Shaping a nanobody against a GINS family protein

A helical surface that mixes greasy side chains with charged and polar ones poses an awkward chemical problem. A binder has to cover the leucines, isoleucines and tyrosines without stranding the neighboring acids and amides away from water. The surface here belonged to a DNA replication complex GINS family protein from Nitrosopumilaceae, possibly a single domain of it, and the binder was a 117-residue nanobody. Nothing was measured in a lab; every structure and every outcome was a computed prediction.

Target sequence: MENIKELIEEINSRKPKDYEKMSIKEVSNELHKVMEFEQMIVKKIKLFEDDHQEPDLIKYAKMIYKKIIERETSLIQETYLKKIDSQYLNS

Starting nanobody: QVQLQESGGGLVQPGGSLRLSCAASGSISSFDMLGWYRQAPGKQRELVAAILSTGFTRYADSVKGRFTISRDNAKNTVYLQMNSLKPEDTAVYYCTAYSLDRGAKYWGQGTQVTVSS

Modelled complex:
């Protein structure tokens, strides 16, 4: 990933996984994976910002990664809660 | 084994407020989820509010904007602040805790909340 435009393309290419088909433990691990992806994005945006890359694209990248991370973490955590609720409701 | 004990239930007028407390006999910081369920007469038990160890919260649609779940790890206590109470909130409220590592879900004994004119 050598520039802000390539990072934006990587962020926009992300697709949600089918968390409903995963085990409860696998869903829990997916949350950690999304957090690691967020850390990588934050570091790369800072590097490109310090390199004085296109500031309007930096602003755009900051906006879209936050939206994608929020969407993915919401999906994962909603699924985790549903699996907890479903697994123990009738036991 | 962790024991959960609810308190703070009672009779309140519509539009009123109550704060439920749930005291745990051990540390609550180790649970993956802390939550409140409720059961009204003749209805199935339903999830009202939950908080994950990450701080993520979820509320039933019927209570969004009126109820707030919170926790105090130092006191091993979870709370449900219930505002703008309606008669349909009348139920027994149960505190629950879930541990992925233990594969265990714990329940309190329940506290009655009655919202009546």

Numbering runs sequentially along each chain rather than by an antibody scheme. At the start, the nanobody's CDR1, CDR2 and framework Y37 lay along a helical stretch of the target from Q77 to D85, while CDR3 reached the target's I24, I84 and Y88. Each mutant was made from the best design so far and compared with it.

The first mutation was F56Q in CDR2, where the phenylalanine lay against the target's Q77, E78 and L81. The mutant came out far behind in the prediction, with no reliable binding pose. Glutamine might seem a fair partner for those polar residues, but the ring had probably been useful as a broad cover for L81 and the carbon stems of its neighbors.

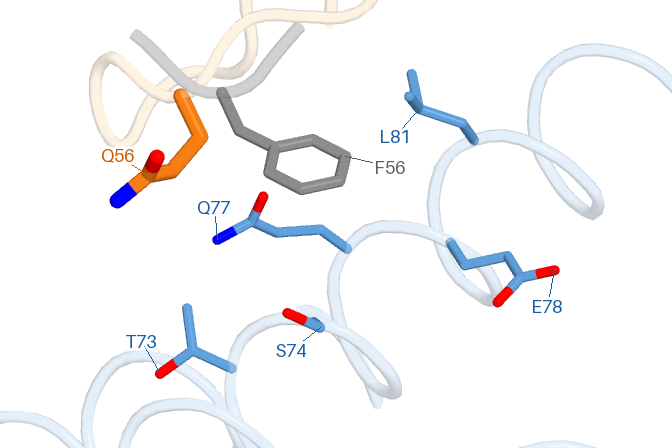
F56Q near the target's Q77, E78 and L81, with the old side chain in gray, the new one in orange and target residues in blue. The close-ups each come from a single predicted structure, whose polar contacts are dashed; some don't hold up in repeat predictions, and the text doesn't count them.

F56V exchanged the same ring, over the same stretch of helix, for a small hydrophobic side chain. It too fell far behind, and the model could not place it with confidence. Hydrophobicity alone was evidently insufficient, perhaps because valine is too short to span Q77 to L81.

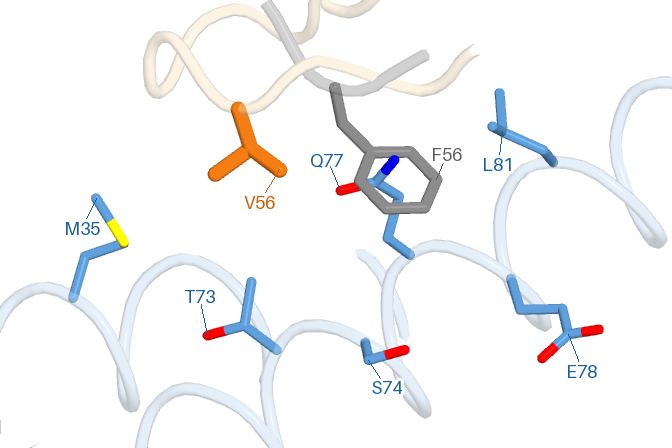
F56V with the target's M35, Q77, E78 and L81.

The next mutant combined D32S in CDR1 with L52D in CDR2. The aspartate had hydrogen-bonded to the target's Y80 and rested against it, and the leucine had touched Q77, Y80 and L81. The prediction put the pair far behind, without a trustworthy pose. Burying a carboxylate where the leucine sat would be costly, although the two mutations could not be separated.

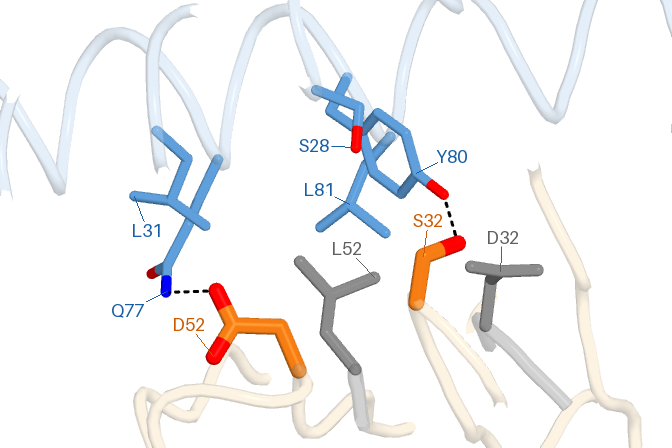
L52D and D32S with the target's Q77, Y80 and L81.

M33I changed a CDR1 methionine that leaned on the target's L81 and I84. Conservative as it looks, it came out far behind, and no convincing complex formed. Isoleucine branches close to the backbone, so this spot may need a longer, more flexible side chain.

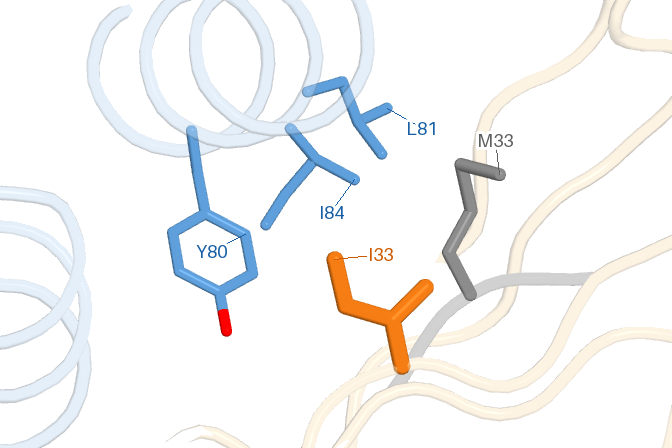
M33I beside the target's Y80, L81 and I84.

D32Y put an aromatic ring in place of the nanobody aspartate that hydrogen-bonded to the target's Y80. The result was far behind the starting design, again with an uncertain pose. Crowding by the larger side chain was one possibility, but there were no dependable contacts to check it against.

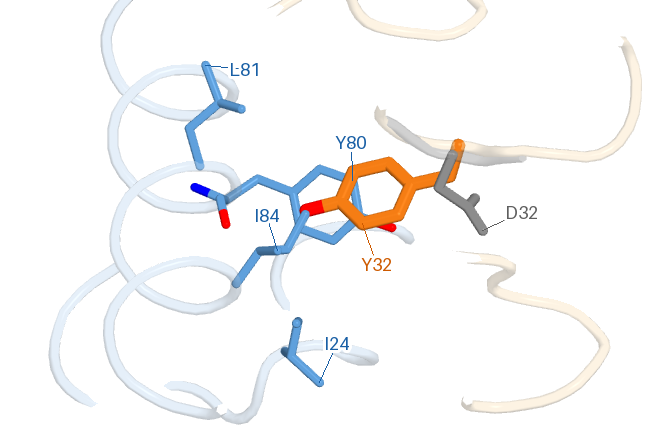
D32Y laid onto the earlier design's pose, with the target's I24, Y80, L81 and I84.

With F56N, a short amide replaced the ring covering the target's Q77, E78 and L81. This mutant also landed far behind and lacked a credible pose. Asparagine offers neither the reach nor the flat surface of phenylalanine, which fitted the view that the ring itself mattered.

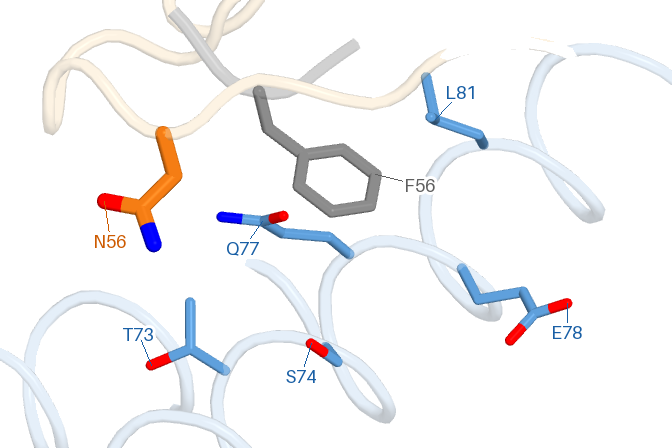
F56N near the target's S74, Q77, E78 and L81.

L52A trimmed the CDR2 leucine that nestled among the target's Q77, Y80 and L81. It came out far behind in the prediction, which no longer settled on a binding mode. Here the leucine was changed alone and no charge was added, suggesting that its nonpolar bulk was needed to fill that space.

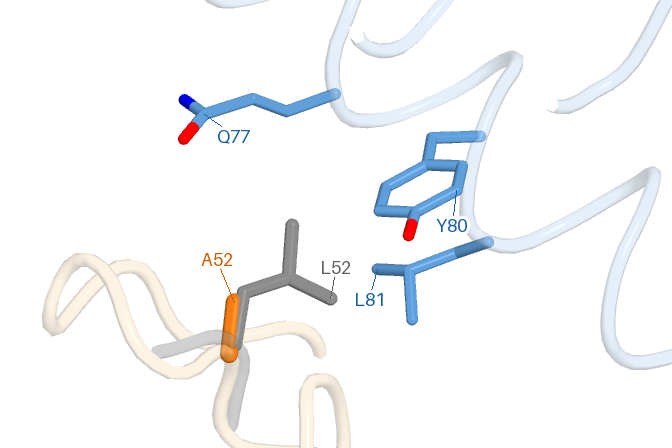
L52A laid onto the earlier design's pose, with the target's Q77, Y80 and L81.

T54G and R58L were made together in CDR2. The threonine had hydrogen-bonded to the target's Q77, while the arginine had formed a salt bridge with E78 and lain against L81. The double mutant trailed far behind and could not be docked with confidence. Neither replacement can make those polar side-chain bonds, but which loss mattered more remained open.

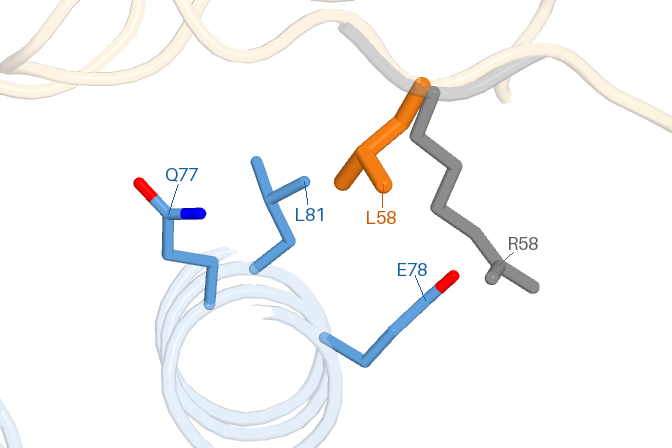
R58L laid onto the earlier design's pose, with the target's Q77, E78 and L81.

M33E put an acid in place of the CDR1 methionine touching the target's L81 and I84. It came out ahead in the prediction and became the best design so far. The glutamate kept those contacts, presumably through its unbranched stem, which resembles methionine's as isoleucine's does not. Elsewhere, the nanobody's L47 reached the target's D85, F56 reached S74 and R58 reached K82, while D32 lost its hydrogen bond to Y80. The gain may have come from this resettling, since the new charge had no evident partner.

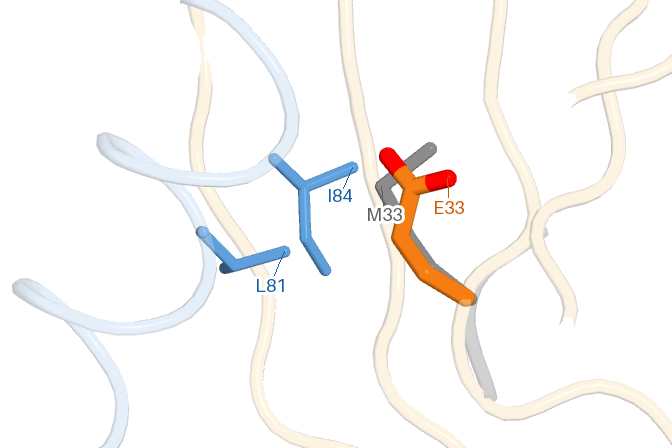
M33E with the target's L81 and I84.

On that background, R58K swapped the CDR2 arginine, then paired with the target's E78 and touching L81 and K82, for the other long basic residue. The mutant came out behind. Lysine preserved the salt bridge and the L81 contact but no longer met K82. Charge was therefore probably only part of arginine's contribution, with its length and broad tip supplying the rest.

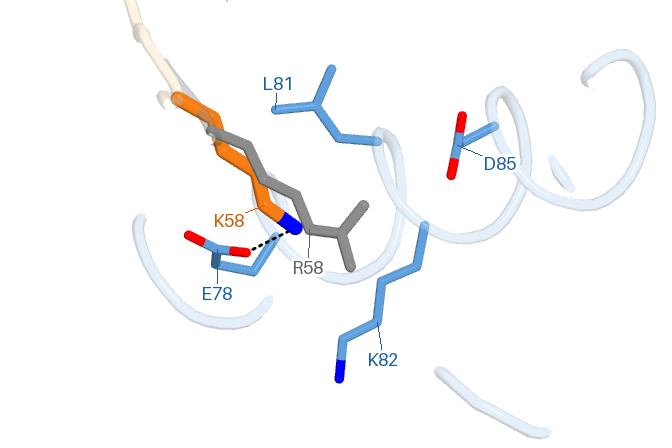
R58K with the target's E78, L81, K82 and D85.

L100S altered a CDR3 leucine that by now rested on the target's K25. The prediction placed it behind the best design so far. The serine only grazed Y80, and although the nanobody's D32 regained its hydrogen bond and contact with that tyrosine, this did not compensate. A small polar residue likely left too little surface against the helix carrying K25.

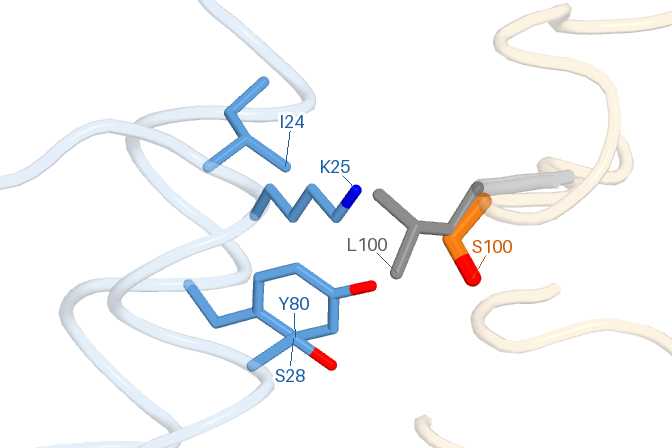
L100S with the target's I24, K25, S28 and Y80.

Next came D32G in CDR1 with Y98K in CDR3. The aspartate now hardly touched the target's Y80, whereas the tyrosine lay against I24, I84 and Y88. This mutant finished far behind, with no dependable pose. Trading a ring for a charge in such a hydrophobic patch was the likelier cause, though glycine could also have loosened CDR1.

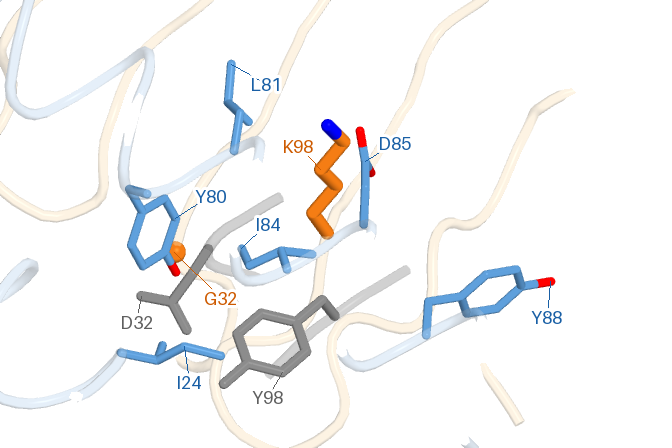
Y98K and D32G with the target's I24, Y80, I84 and Y88.

F56A was paired with A104V. The CDR2 ring spanned the target's S74, Q77, E78 and L81, and the CDR3 alanine just brushed Y88. Together they came out far behind, and the placement was again unreliable. Losing the ring would fit the earlier results at position 56, but a contribution from the valine could not be excluded.

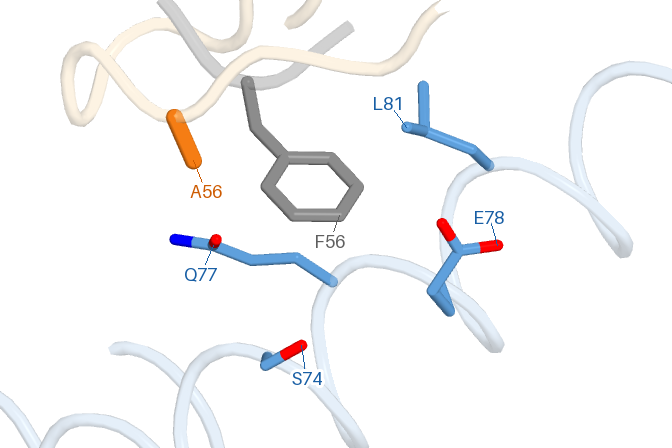
F56A with the target's S74, Q77, E78 and L81.

D32S in CDR1 was then combined with A50S in CDR2, at positions that made only glancing contact with the target's Y80 and L81, respectively. The mutant fell far behind in the prediction. Yet S32 hydrogen-bonded to Y80 and lay against it, R58 gained a salt bridge to the target's D85, and K105 made a backbone hydrogen bond with Y88. S50 remained marginal, while the nanobody's E33 lost L81 and L47 lost D85. These contacts did not explain so large a drop, and they showed that extra polar bonds need not mean a better design.

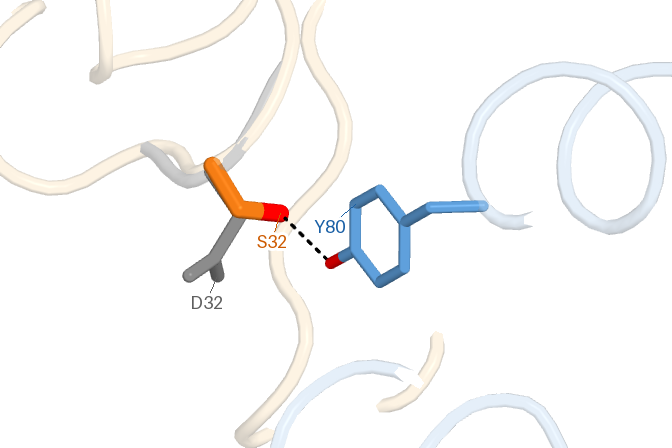
D32S beside the target's Y80.

L100I and K105P both changed CDR3, where the leucine touched the target's K25 and the lysine lay on Y88. The pair came out ahead and, with M33E retained, became the best design so far. I100 met I24, K25 and S28, and P105 stayed against Y88. That target tyrosine also gained a hydrogen bond and close contact from the nanobody's E33, plus contact from Y37. In exchange, E33 left L81, L47 left D85 and F56 left S74. Isoleucine may have fitted its helix better, and proline may have stiffened the loop around Y88, but neither could be credited alone.

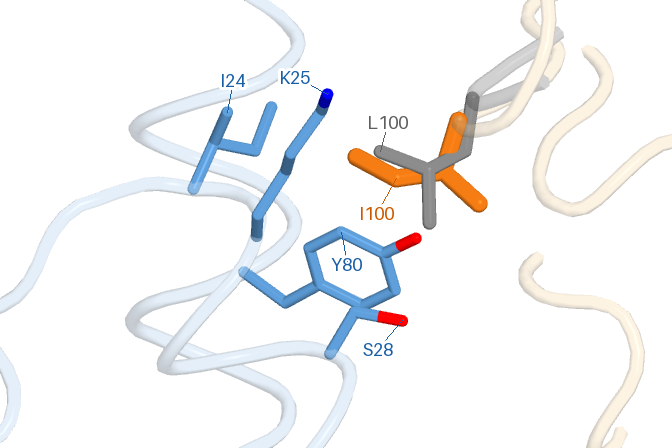
L100I with the target's I24, K25, S28 and Y80.

F56Y added a hydroxyl to the CDR2 ring lying over the target's Q77, E78 and L81. It came out about level in the prediction, so phenylalanine was kept. Tyrosine held the same contacts and added a hydrogen bond to E78. The ring seemed to be what counted, and the new bond may have done little more than replace one with water.

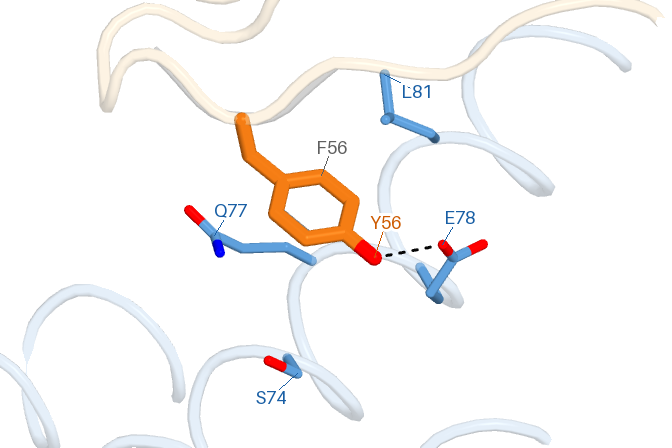
F56Y with the target's S74, Q77, E78 and L81.

T54V replaced a hydroxyl with a methyl group on the CDR2 threonine, which hydrogen-bonded to the target's Q77 and touched M35. The mutant came out far behind. The valine sat instead against the target's L31, H32 and Y80, in a shifted pose. The nanobody's R58 gained a salt bridge to D85 and W107 a hydrogen bond to S91, but E33 lost I84, and Y37 lost both its hydrogen bond to D85 and its contact with L89. Since valine and threonine are nearly the same shape, the bond to Q77 probably helped hold the nanobody in register.

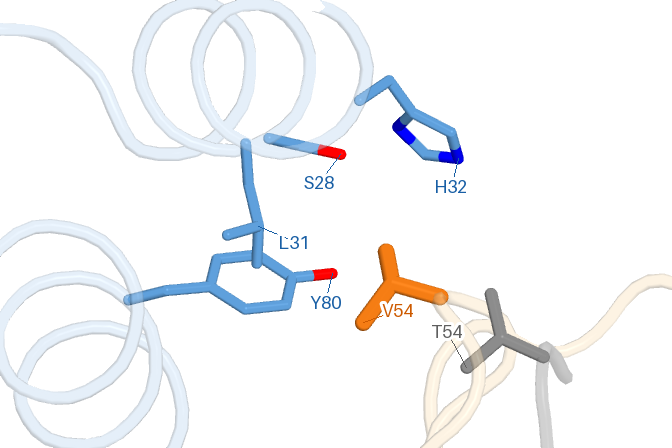
T54V with the target's S28, L31, H32 and Y80, the old binder laid onto the new pose.

The best design overall carried M33E, L100I and K105P. It came out far ahead of the start in the prediction, although its modelled interface was only moderately confident.

Final nanobody: QVQLQESGGGLVQPGGSLRLSCAASGSISSFDELGWYRQAPGKQRELVAAILSTGFTRYADSVKGRFTISRDNAKNTVYLQMNSLKPEDTAVYYCTAYSIDRGAPYWGQGTQVTVSS

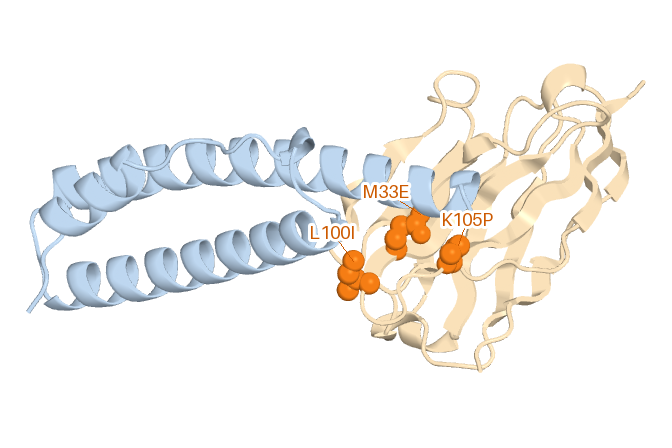
The final complex, with the target in pale blue, the nanobody in pale orange and the side chains that differ from the start as orange spheres.

For this target, the predictions favored close packing along the helix from Q77 to Y88, with a few well-placed polar bonds. Around the target's Q77 and L81, they favored an aromatic ring at nanobody position 56, leucine's bulk at 52 and threonine's hydroxyl at 54. Arginine was preferred to lysine at 58, though its salt bridge to E78 was absent from the final model. The target's Y88 became the other hub, surrounded by the nanobody's E33, Y37, T96, A97, Y98, P105 and W107, with Y37 also hydrogen-bonding to D85. On that side, the preference was for a long, unbranched residue at 33, ideally glutamate, a retained tyrosine at 98 over the target's I24 and I84, and a hydrophobic residue at 100, best as isoleucine together with proline at 105.

The predictions argued against removing the ring at 56, shrinking 52 or 100, branching at 33 and dropping the hydroxyl at 54. Charges at 52 and 98 also fared badly, though only in double mutants, and no mutant that replaced D32 came out ahead. New hydrogen bonds and salt bridges did not make up for lost packing.